The target is pantoate--beta-alanine ligase from an unclassified member of the Verrucomicrobiota, and the sequence used may represent a single domain. The site spans a helix, neighbouring strands and their loops, and the binder is an antibody Fv. All structures and effects on binding described here are computed rather than measured.

Target sequence: MVLHKALLAAANASEKSARDIVDLARKMIGAAPLAQIDYVELVDAETLQPVEMVRPNSLLALAVFFGKTRLIDNILLA

Starting design: VH: QVQLQQPGAELVKPGASVRLSCKASGYTSYDYYMYWVRQRPGQGLQSIGGISFYDGKTNFNERFKTKATLTVDKSSSIAYLQLNSLTSEDSAVYYCTRRLGGIVGRGFAYWGQGTLVTVSA VL: DIQMTQTTSSLSASLGDRVTISCRASQDIGNELNWYQQKPDGTVKLLIYYASKLQSGVSSRFSGSGSGTDYSLTIKNLEQEDIATYFCQQSEGIIYTFGGGTKLEIK

Predicted structure:
Amino acid sequence: MVLHKALLAAANASEKSARDIVDLARKMIGAAPLAQIDYVELVDAETLQPVEMVRPNSLLALAVFFGKTRLIDNILLA
Amino acid sequence: QVQLQQPGAELVKPGASVRLSCKASGYTSYDYYMYWVRQRPGQGLQSIGGISFYDGKTNFNERFKTKATLTVDKSSSIAYLQLNSLTSEDSAVYYCTRRLGGIVGRGFAYWGQGTLVTVSA
Amino acid sequence: DIQMTQTTSSLSASLGDRVTISCRASQDIGNELNWYQQKPDGTVKLLIYYASKLQSGVSSRFSGSGSGTDYSLTIKNLEQEDIATYFCQQSEGIIYTFGGGTKLEIK
């Protein structure tokens, strides 16, 4: 599934910036036909507040529409 | 803090087009969407659609598909709503709005003050 | 499109009262239900999101409840400032739709 591939690629990226991590995930998902991104966010896993840099306990979460179906996935970054 | 600036009013003639602007300022994390809401006099709130500052992709309420065009200028953080072939039925207040976020909640937490569009001869 | 119905278009209540405003979705929306207050001057404010979560800066006199297709907004200890129109809205679908609104008056 393209969502999980995007999460894995972002989790393995050398970039520490939330913007760059989120942009990588958005670019990969945007290549999929008919995908309509609802959100892609990097947040603190406990508070769910946005973070600007990757740090321990960061959660990369996304939701994407394929037609009327919304699919959700996330990955905890180390 | 997130702020959305809209012009207060536009007076236009029937048959013309108008382009309404909404300038976003303040940090909005990674939620790239701007939404537009119409309210006719004495009526409720009606979603027009949303547009992404990231890639310009739109989601339109079907009833607005031919009446409205959404665009963005990413570099200036301005979203635009263009209304075509105006009639008196298009007289309304037009709000721009943004969500609280993605994972935390998708309620429209940030609202412009609205632009009153008046279509009269 | 997911349709949102507020069958009560207006209601009157007294200061200090508790009122409940109902909202029904045309399909299960998984608690993706938001409530808004629109003051007479046109100002719109998010009150409740995700069915029951109170937005920052909103009085705890407001609360939301419900699940599936049926949702409610409760306002307790009504105050003069609560004169407004209240809208529910779903954010489950790709197009977010509003209920028709419920106008609250204080008698």

Binder residues are labelled heavy or light, and all others belong to the target. Numbering runs sequentially along each chain.

The first design changes heavy Tyr33 to Asn and light Glu92 to Met, and the modelled interface improves, making this the current lead. A hydrogen bond to the Ile37 backbone and a salt bridge to Arg70, respectively, give way to glancing contacts, which leaves the gain unexplained.

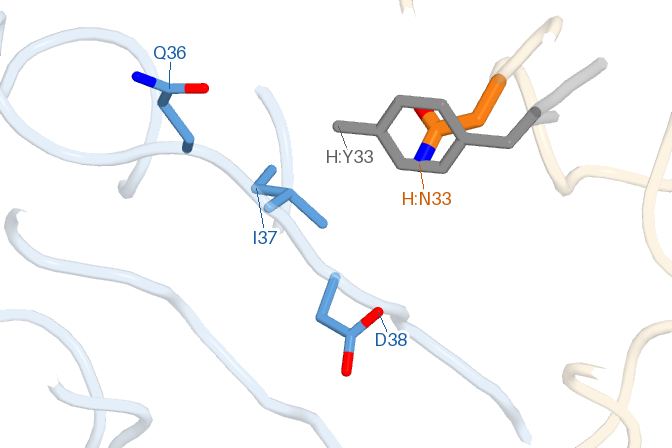
Heavy Tyr33 to Asn beside Gln36, Ile37 and Asp38, with the old side chain gray, the new one orange and target residues blue. These views use one predicted model apiece and draw its polar contacts as dashes; a bond that most other predictions lack is treated as absent in the text.

With heavy Tyr54 to Phe and light Tyr96 to Lys, the modelled interaction gets stronger, and both mutations are kept. Heavy Phe54 extends the tyrosine's packing on Arg26 to Asp23 and Lys27 along the helix. Light Lys96 forms a salt bridge with Asp38, which the old ring only grazes, and heavy Asn33 now bonds to the Ile37 backbone. Either mutation could be responsible.

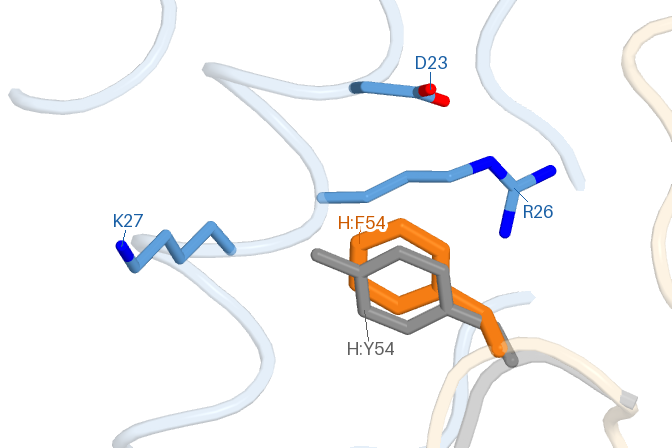
Heavy Tyr54 to Phe beside Asp23, Arg26 and Lys27.

Changing heavy Asp31 to Trp and heavy Lys57 to Phe makes the modelled interaction much weaker, so the current lead stands. Heavy Trp31 finds new packing on Glu41 and Pro50. Heavy Phe57 still rests on Gln36 but cannot donate the lysine's hydrogen bonds to the backbone of Gly30, Ala32 and Ala35, a plausible source of the loss.

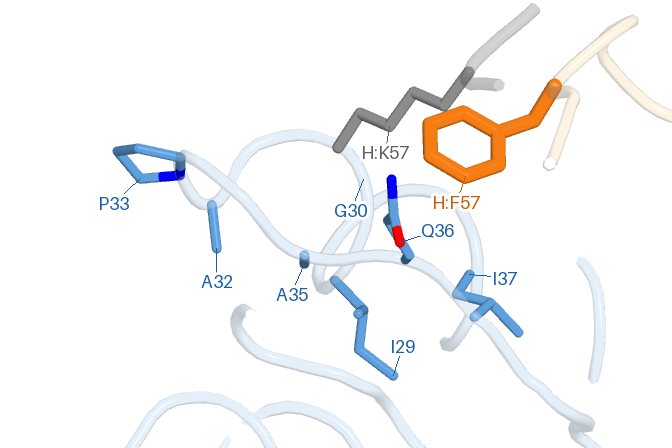
Heavy Lys57 to Phe near Gly30, Ala32, Ala35 and Gln36.

Heavy Ser52 to Asn with heavy Ile103 to Val leaves the modelled interface about the same, and the pair is set aside. Heavy Asn52 just reaches Ile37, while the shorter heavy Val103 keeps Tyr39 and Glu41 but gives up Val43 and Ala61, apparently at little net cost.

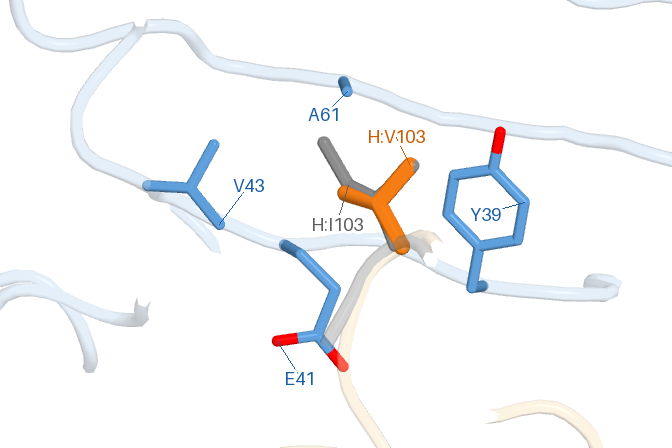
Heavy Ile103 to Val with Tyr39, Glu41, Val43 and Ala61.

After heavy Phe54 to Asp and heavy Gly101 to Ala, the modelled interaction is essentially unchanged, and neither is adopted. Heavy Asp54 replaces packing along the helix with a salt bridge to Arg26, which may be an even trade. Heavy Ala101, like the glycine, merely brushes Glu41.

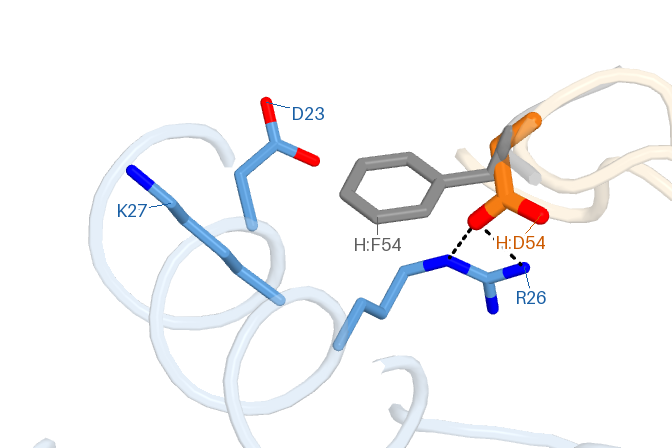
Heavy Phe54 to Asp beside Asp23, Arg26 and Lys27.

Reverting heavy Phe54 to Tyr and light Met92 to Glu makes little difference to the modelled interface, so the current lead is retained. The ring's packing narrows to Arg26, and light Glu92 recovers its salt bridge to Arg70 while light Lys96 loses its own to Asp38. These effects may cancel.

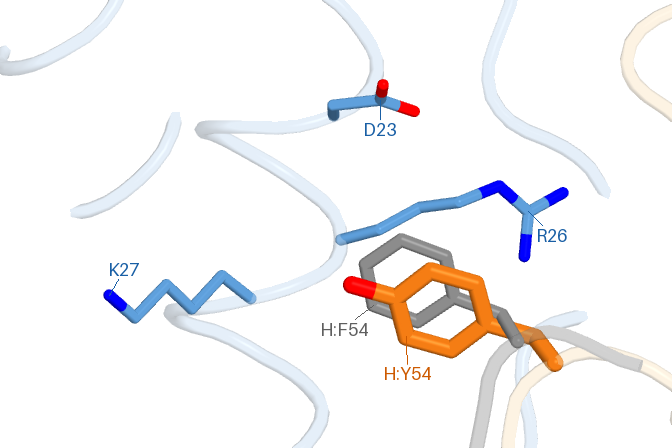
Heavy Phe54 to Tyr beside Asp23, Arg26 and Lys27.

The next design combines heavy Phe53 to Thr with light Lys53 to Asn; the modelled interaction gets stronger, and it becomes the current lead. Neither position makes lasting contact with the target before or after, so the contacts offer no explanation.

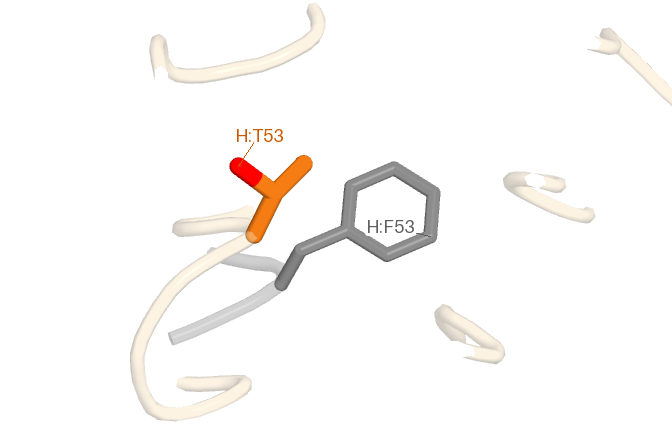
Heavy Phe53 to Thr, with no target residue close enough to draw.

With heavy Tyr30 to Phe and light Gly93 to Leu, the modelled interface deteriorates sharply, and both are discarded. Heavy Tyr30 lies against Ala18, Arg19, Val22 and Glu41 and hydrogen-bonds to Glu41 and the Leu42 backbone, whereas the phenylalanine holds none of these contacts. Light Leu93 stays peripheral, near Phe65 and Lys68. The missing hydroxyl is the likelier cause, since its bonds may seat the ring.

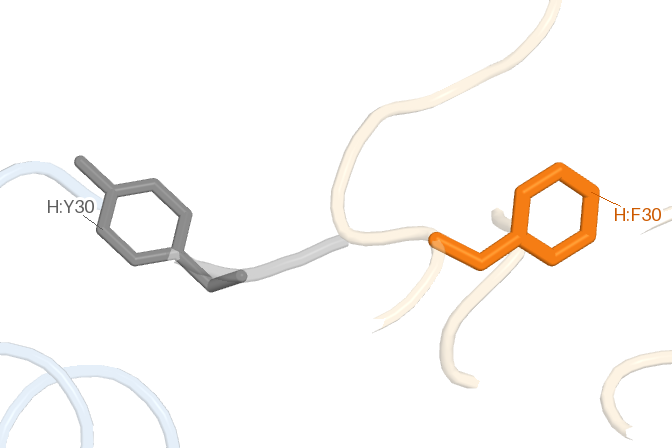
Heavy Tyr30 to Phe, with the old binder laid onto the new pose and no target residue close enough to draw.

Heavy Arg99 to Phe and light Met92 to Ala together weaken the modelled interaction and are dropped. Both positions touch the target only marginally, before and after. The harm may be indirect, as heavy Gly102 loses its backbone bond to Glu41, heavy Ile103 leaves Val43 and heavy Arg106 stops packing against Tyr39.

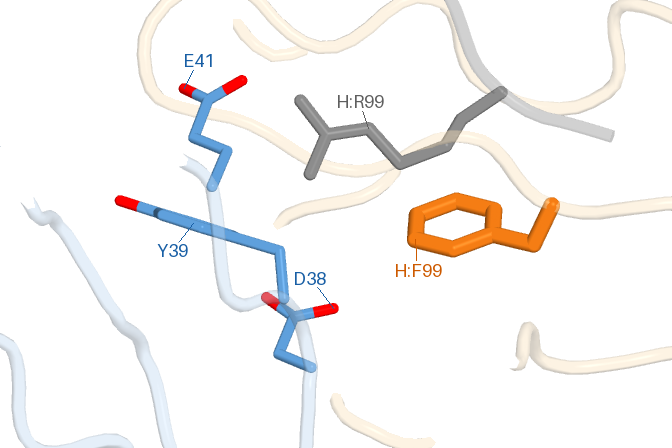
Heavy Arg99 to Phe near Asp38, Tyr39 and Glu41.

When heavy Tyr30 to Trp, heavy Tyr35 to Pro and heavy Asn59 to Leu are combined, the modelled interface deteriorates, and the current lead stays. Heavy Trp30 keeps Ala18 and Arg19 but lacks the tyrosine's hydrogen bonds, and heavy Pro35 loses a faint contact with Asp38. Heavy Leu59 settles against Gln36, while heavy Asn33 and heavy Lys57 shed bonds to the target backbone. The lost polar contacts probably outweigh the added packing.

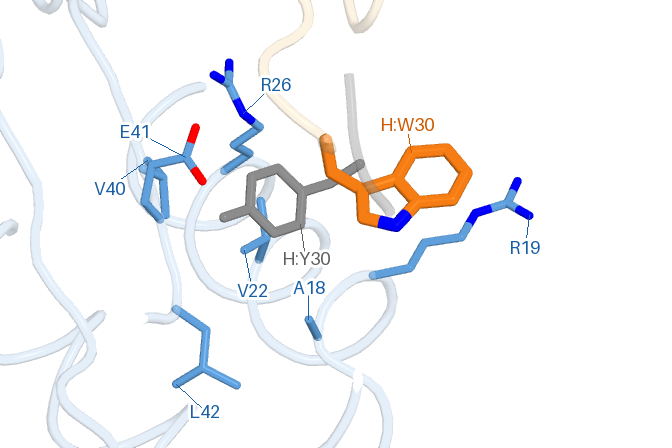
Heavy Tyr30 to Trp among Ala18, Arg19, Val22, Glu41 and Leu42.

Heavy Ser52 to Asn and heavy Ile103 to Val return alongside heavy Val104 to Leu, and the modelled interface improves, so all three are carried forward. Heavy Asn52 again skims Ile37. Heavy Val103 covers less surface than the isoleucine but keeps its packing on Val43 and Leu48 and its backbone bond to Leu48. The longer heavy Leu104 packs against Leu48, previously almost out of reach. Because the other two mutations are neutral in an earlier background, this hydrophobic contact is the likely benefit.

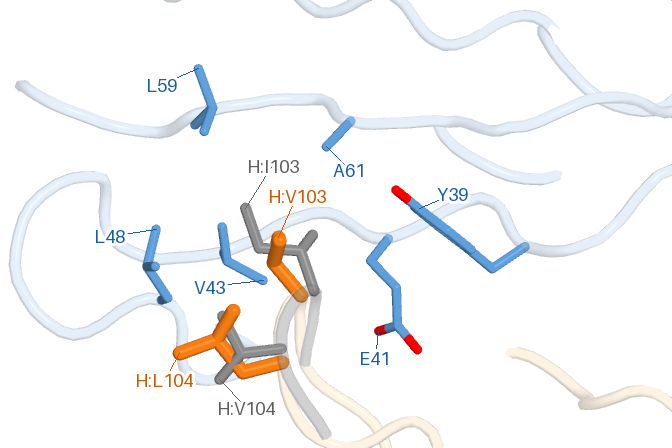
Heavy Ile103 to Val and heavy Val104 to Leu near Tyr39, Val43 and Leu48.

The mutations heavy Thr28 to Ser and heavy Ser29 to Phe make the modelled interaction weaker and are not kept. Heavy Ser28 bonds to Arg19 instead of Glu52, and heavy Phe29 loses the serine's backbone bond to Arg19. Heavy Tyr30 also lifts off Ala18, Arg19 and Val22, suggesting that the loop is displaced.

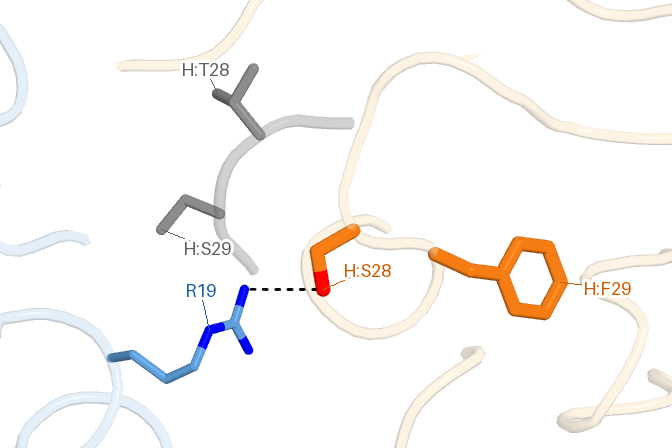
Heavy Thr28 to Ser and heavy Ser29 to Phe near Arg19, with the old binder laid onto the new pose.

Pairing heavy Tyr30 to Phe with light Ile94 to Thr makes the modelled interaction far weaker, leaving the current lead in place. Light Thr94 preserves the packing on Phe65, but heavy Phe30 again disengages, and heavy Ser29 and heavy Tyr32 lose their bonds to Arg19 and Glu41. The same result with a different partner mutation strengthens the case for the hydroxyl.

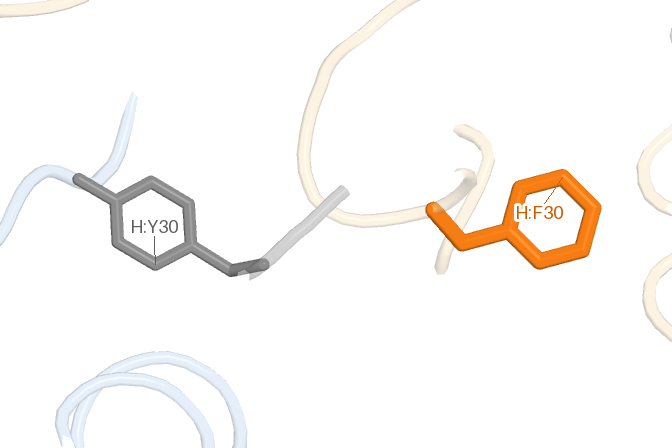
Heavy Tyr30 to Phe, with the old binder overlaid on the new pose and no target residue near enough to show.

In the design carrying heavy Asn33 to Tyr, heavy Gly102 to Pro and light Ile94 to Gly, the modelled interface deteriorates greatly, and none is retained. Heavy Tyr33 bonds to the backbone of Ile37 but no longer to that of Asp38. Heavy Pro102, which has no amide hydrogen, loses the backbone bond to Glu41, and light Gly94 has no side chain to cover Phe65. Heavy Tyr30 also releases Glu41, so any of several losses could contribute.

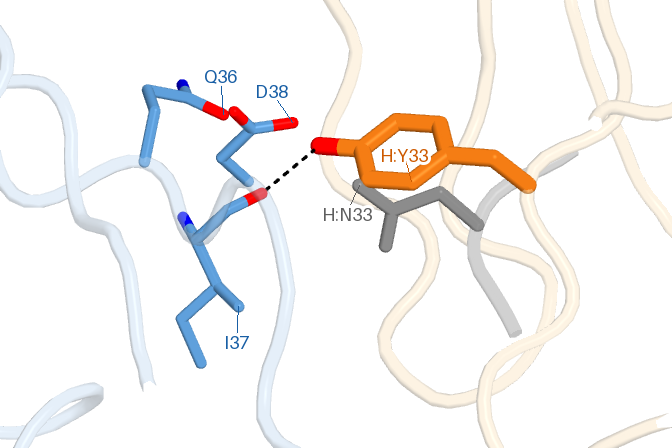
Heavy Asn33 to Tyr beside Gln36, Ile37 and Asp38.

With heavy Arg99 to Met, heavy Val103 to Phe and light Ile94 to Lys, the modelled interaction gets much weaker, and the design is rejected. In the current lead, heavy Arg99 holds Asp38 through a salt bridge and a bond to its backbone, which the methionine side chain cannot supply. Heavy Phe103 adds packing on Tyr39 and Ala61, and light Lys94 adds bonds to Gln36 and the Gly67 backbone. These gains apparently fail to compensate, particularly as heavy Tyr30 again loses Glu41.

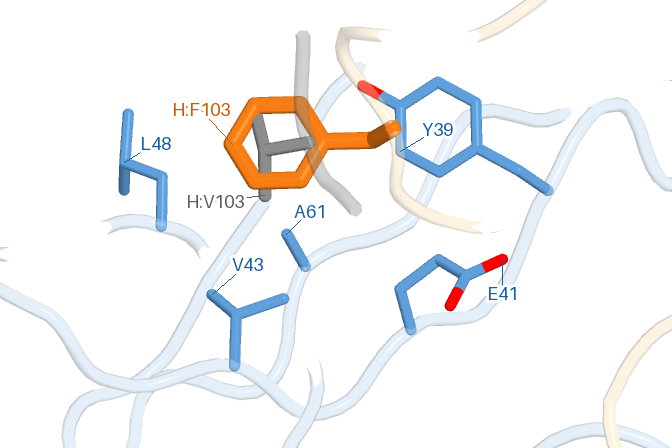
Heavy Val103 to Phe among Tyr39, Val43, Leu48 and Ala61.

The best design overall is the one that introduces heavy Leu104, and its modelled interaction is far stronger than that of the starting design, with a confidently predicted interface. It carries Asn33, Asn52, Thr53, Phe54, Val103 and Leu104 in the heavy chain, and Asn53, Met92 and Lys96 in the light chain.

Final design: VH: QVQLQQPGAELVKPGASVRLSCKASGYTSYDYNMYWVRQRPGQGLQSIGGINTFDGKTNFNERFKTKATLTVDKSSSIAYLQLNSLTSEDSAVYYCTRRLGGVLGRGFAYWGQGTLVTVSA VL: DIQMTQTTSSLSASLGDRVTISCRASQDIGNELNWYQQKPDGTVKLLIYYASNLQSGVSSRFSGSGSGTDYSLTIKNLEQEDIATYFCQQSMGIIKTFGGGTKLEIK

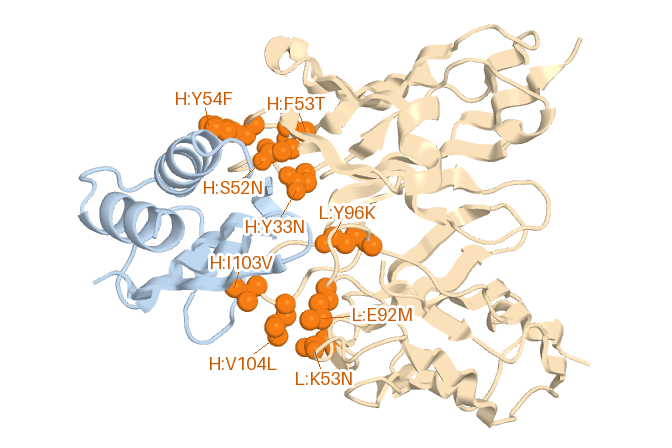
The final complex, with the target pale blue, the binder pale orange and side chains that differ from the start as orange spheres.

Against this target, the predictions most clearly favor tyrosine at heavy 30, its ring on the helix and its hydroxyl available to Glu41 and the Leu42 backbone. They also favor hydrogen-bond donors facing exposed target backbone, as heavy Asn33 and heavy Lys57 provide, and aliphatic side chains at heavy 103 and 104 over Val43 and Leu48. In the preferred model, positive charges at heavy 99 and light 96 meet Asp38, and light Ile94 covers Phe65. Heavy 54 appears tolerant, accepting either a ring or an acid beside Arg26. Although the mutations are only assessed in combination, the predictions argue against bulk at heavy 29, proline at heavy 35 or 102, and hydrophobic replacements for the polar groups at heavy 30, 57 and 99.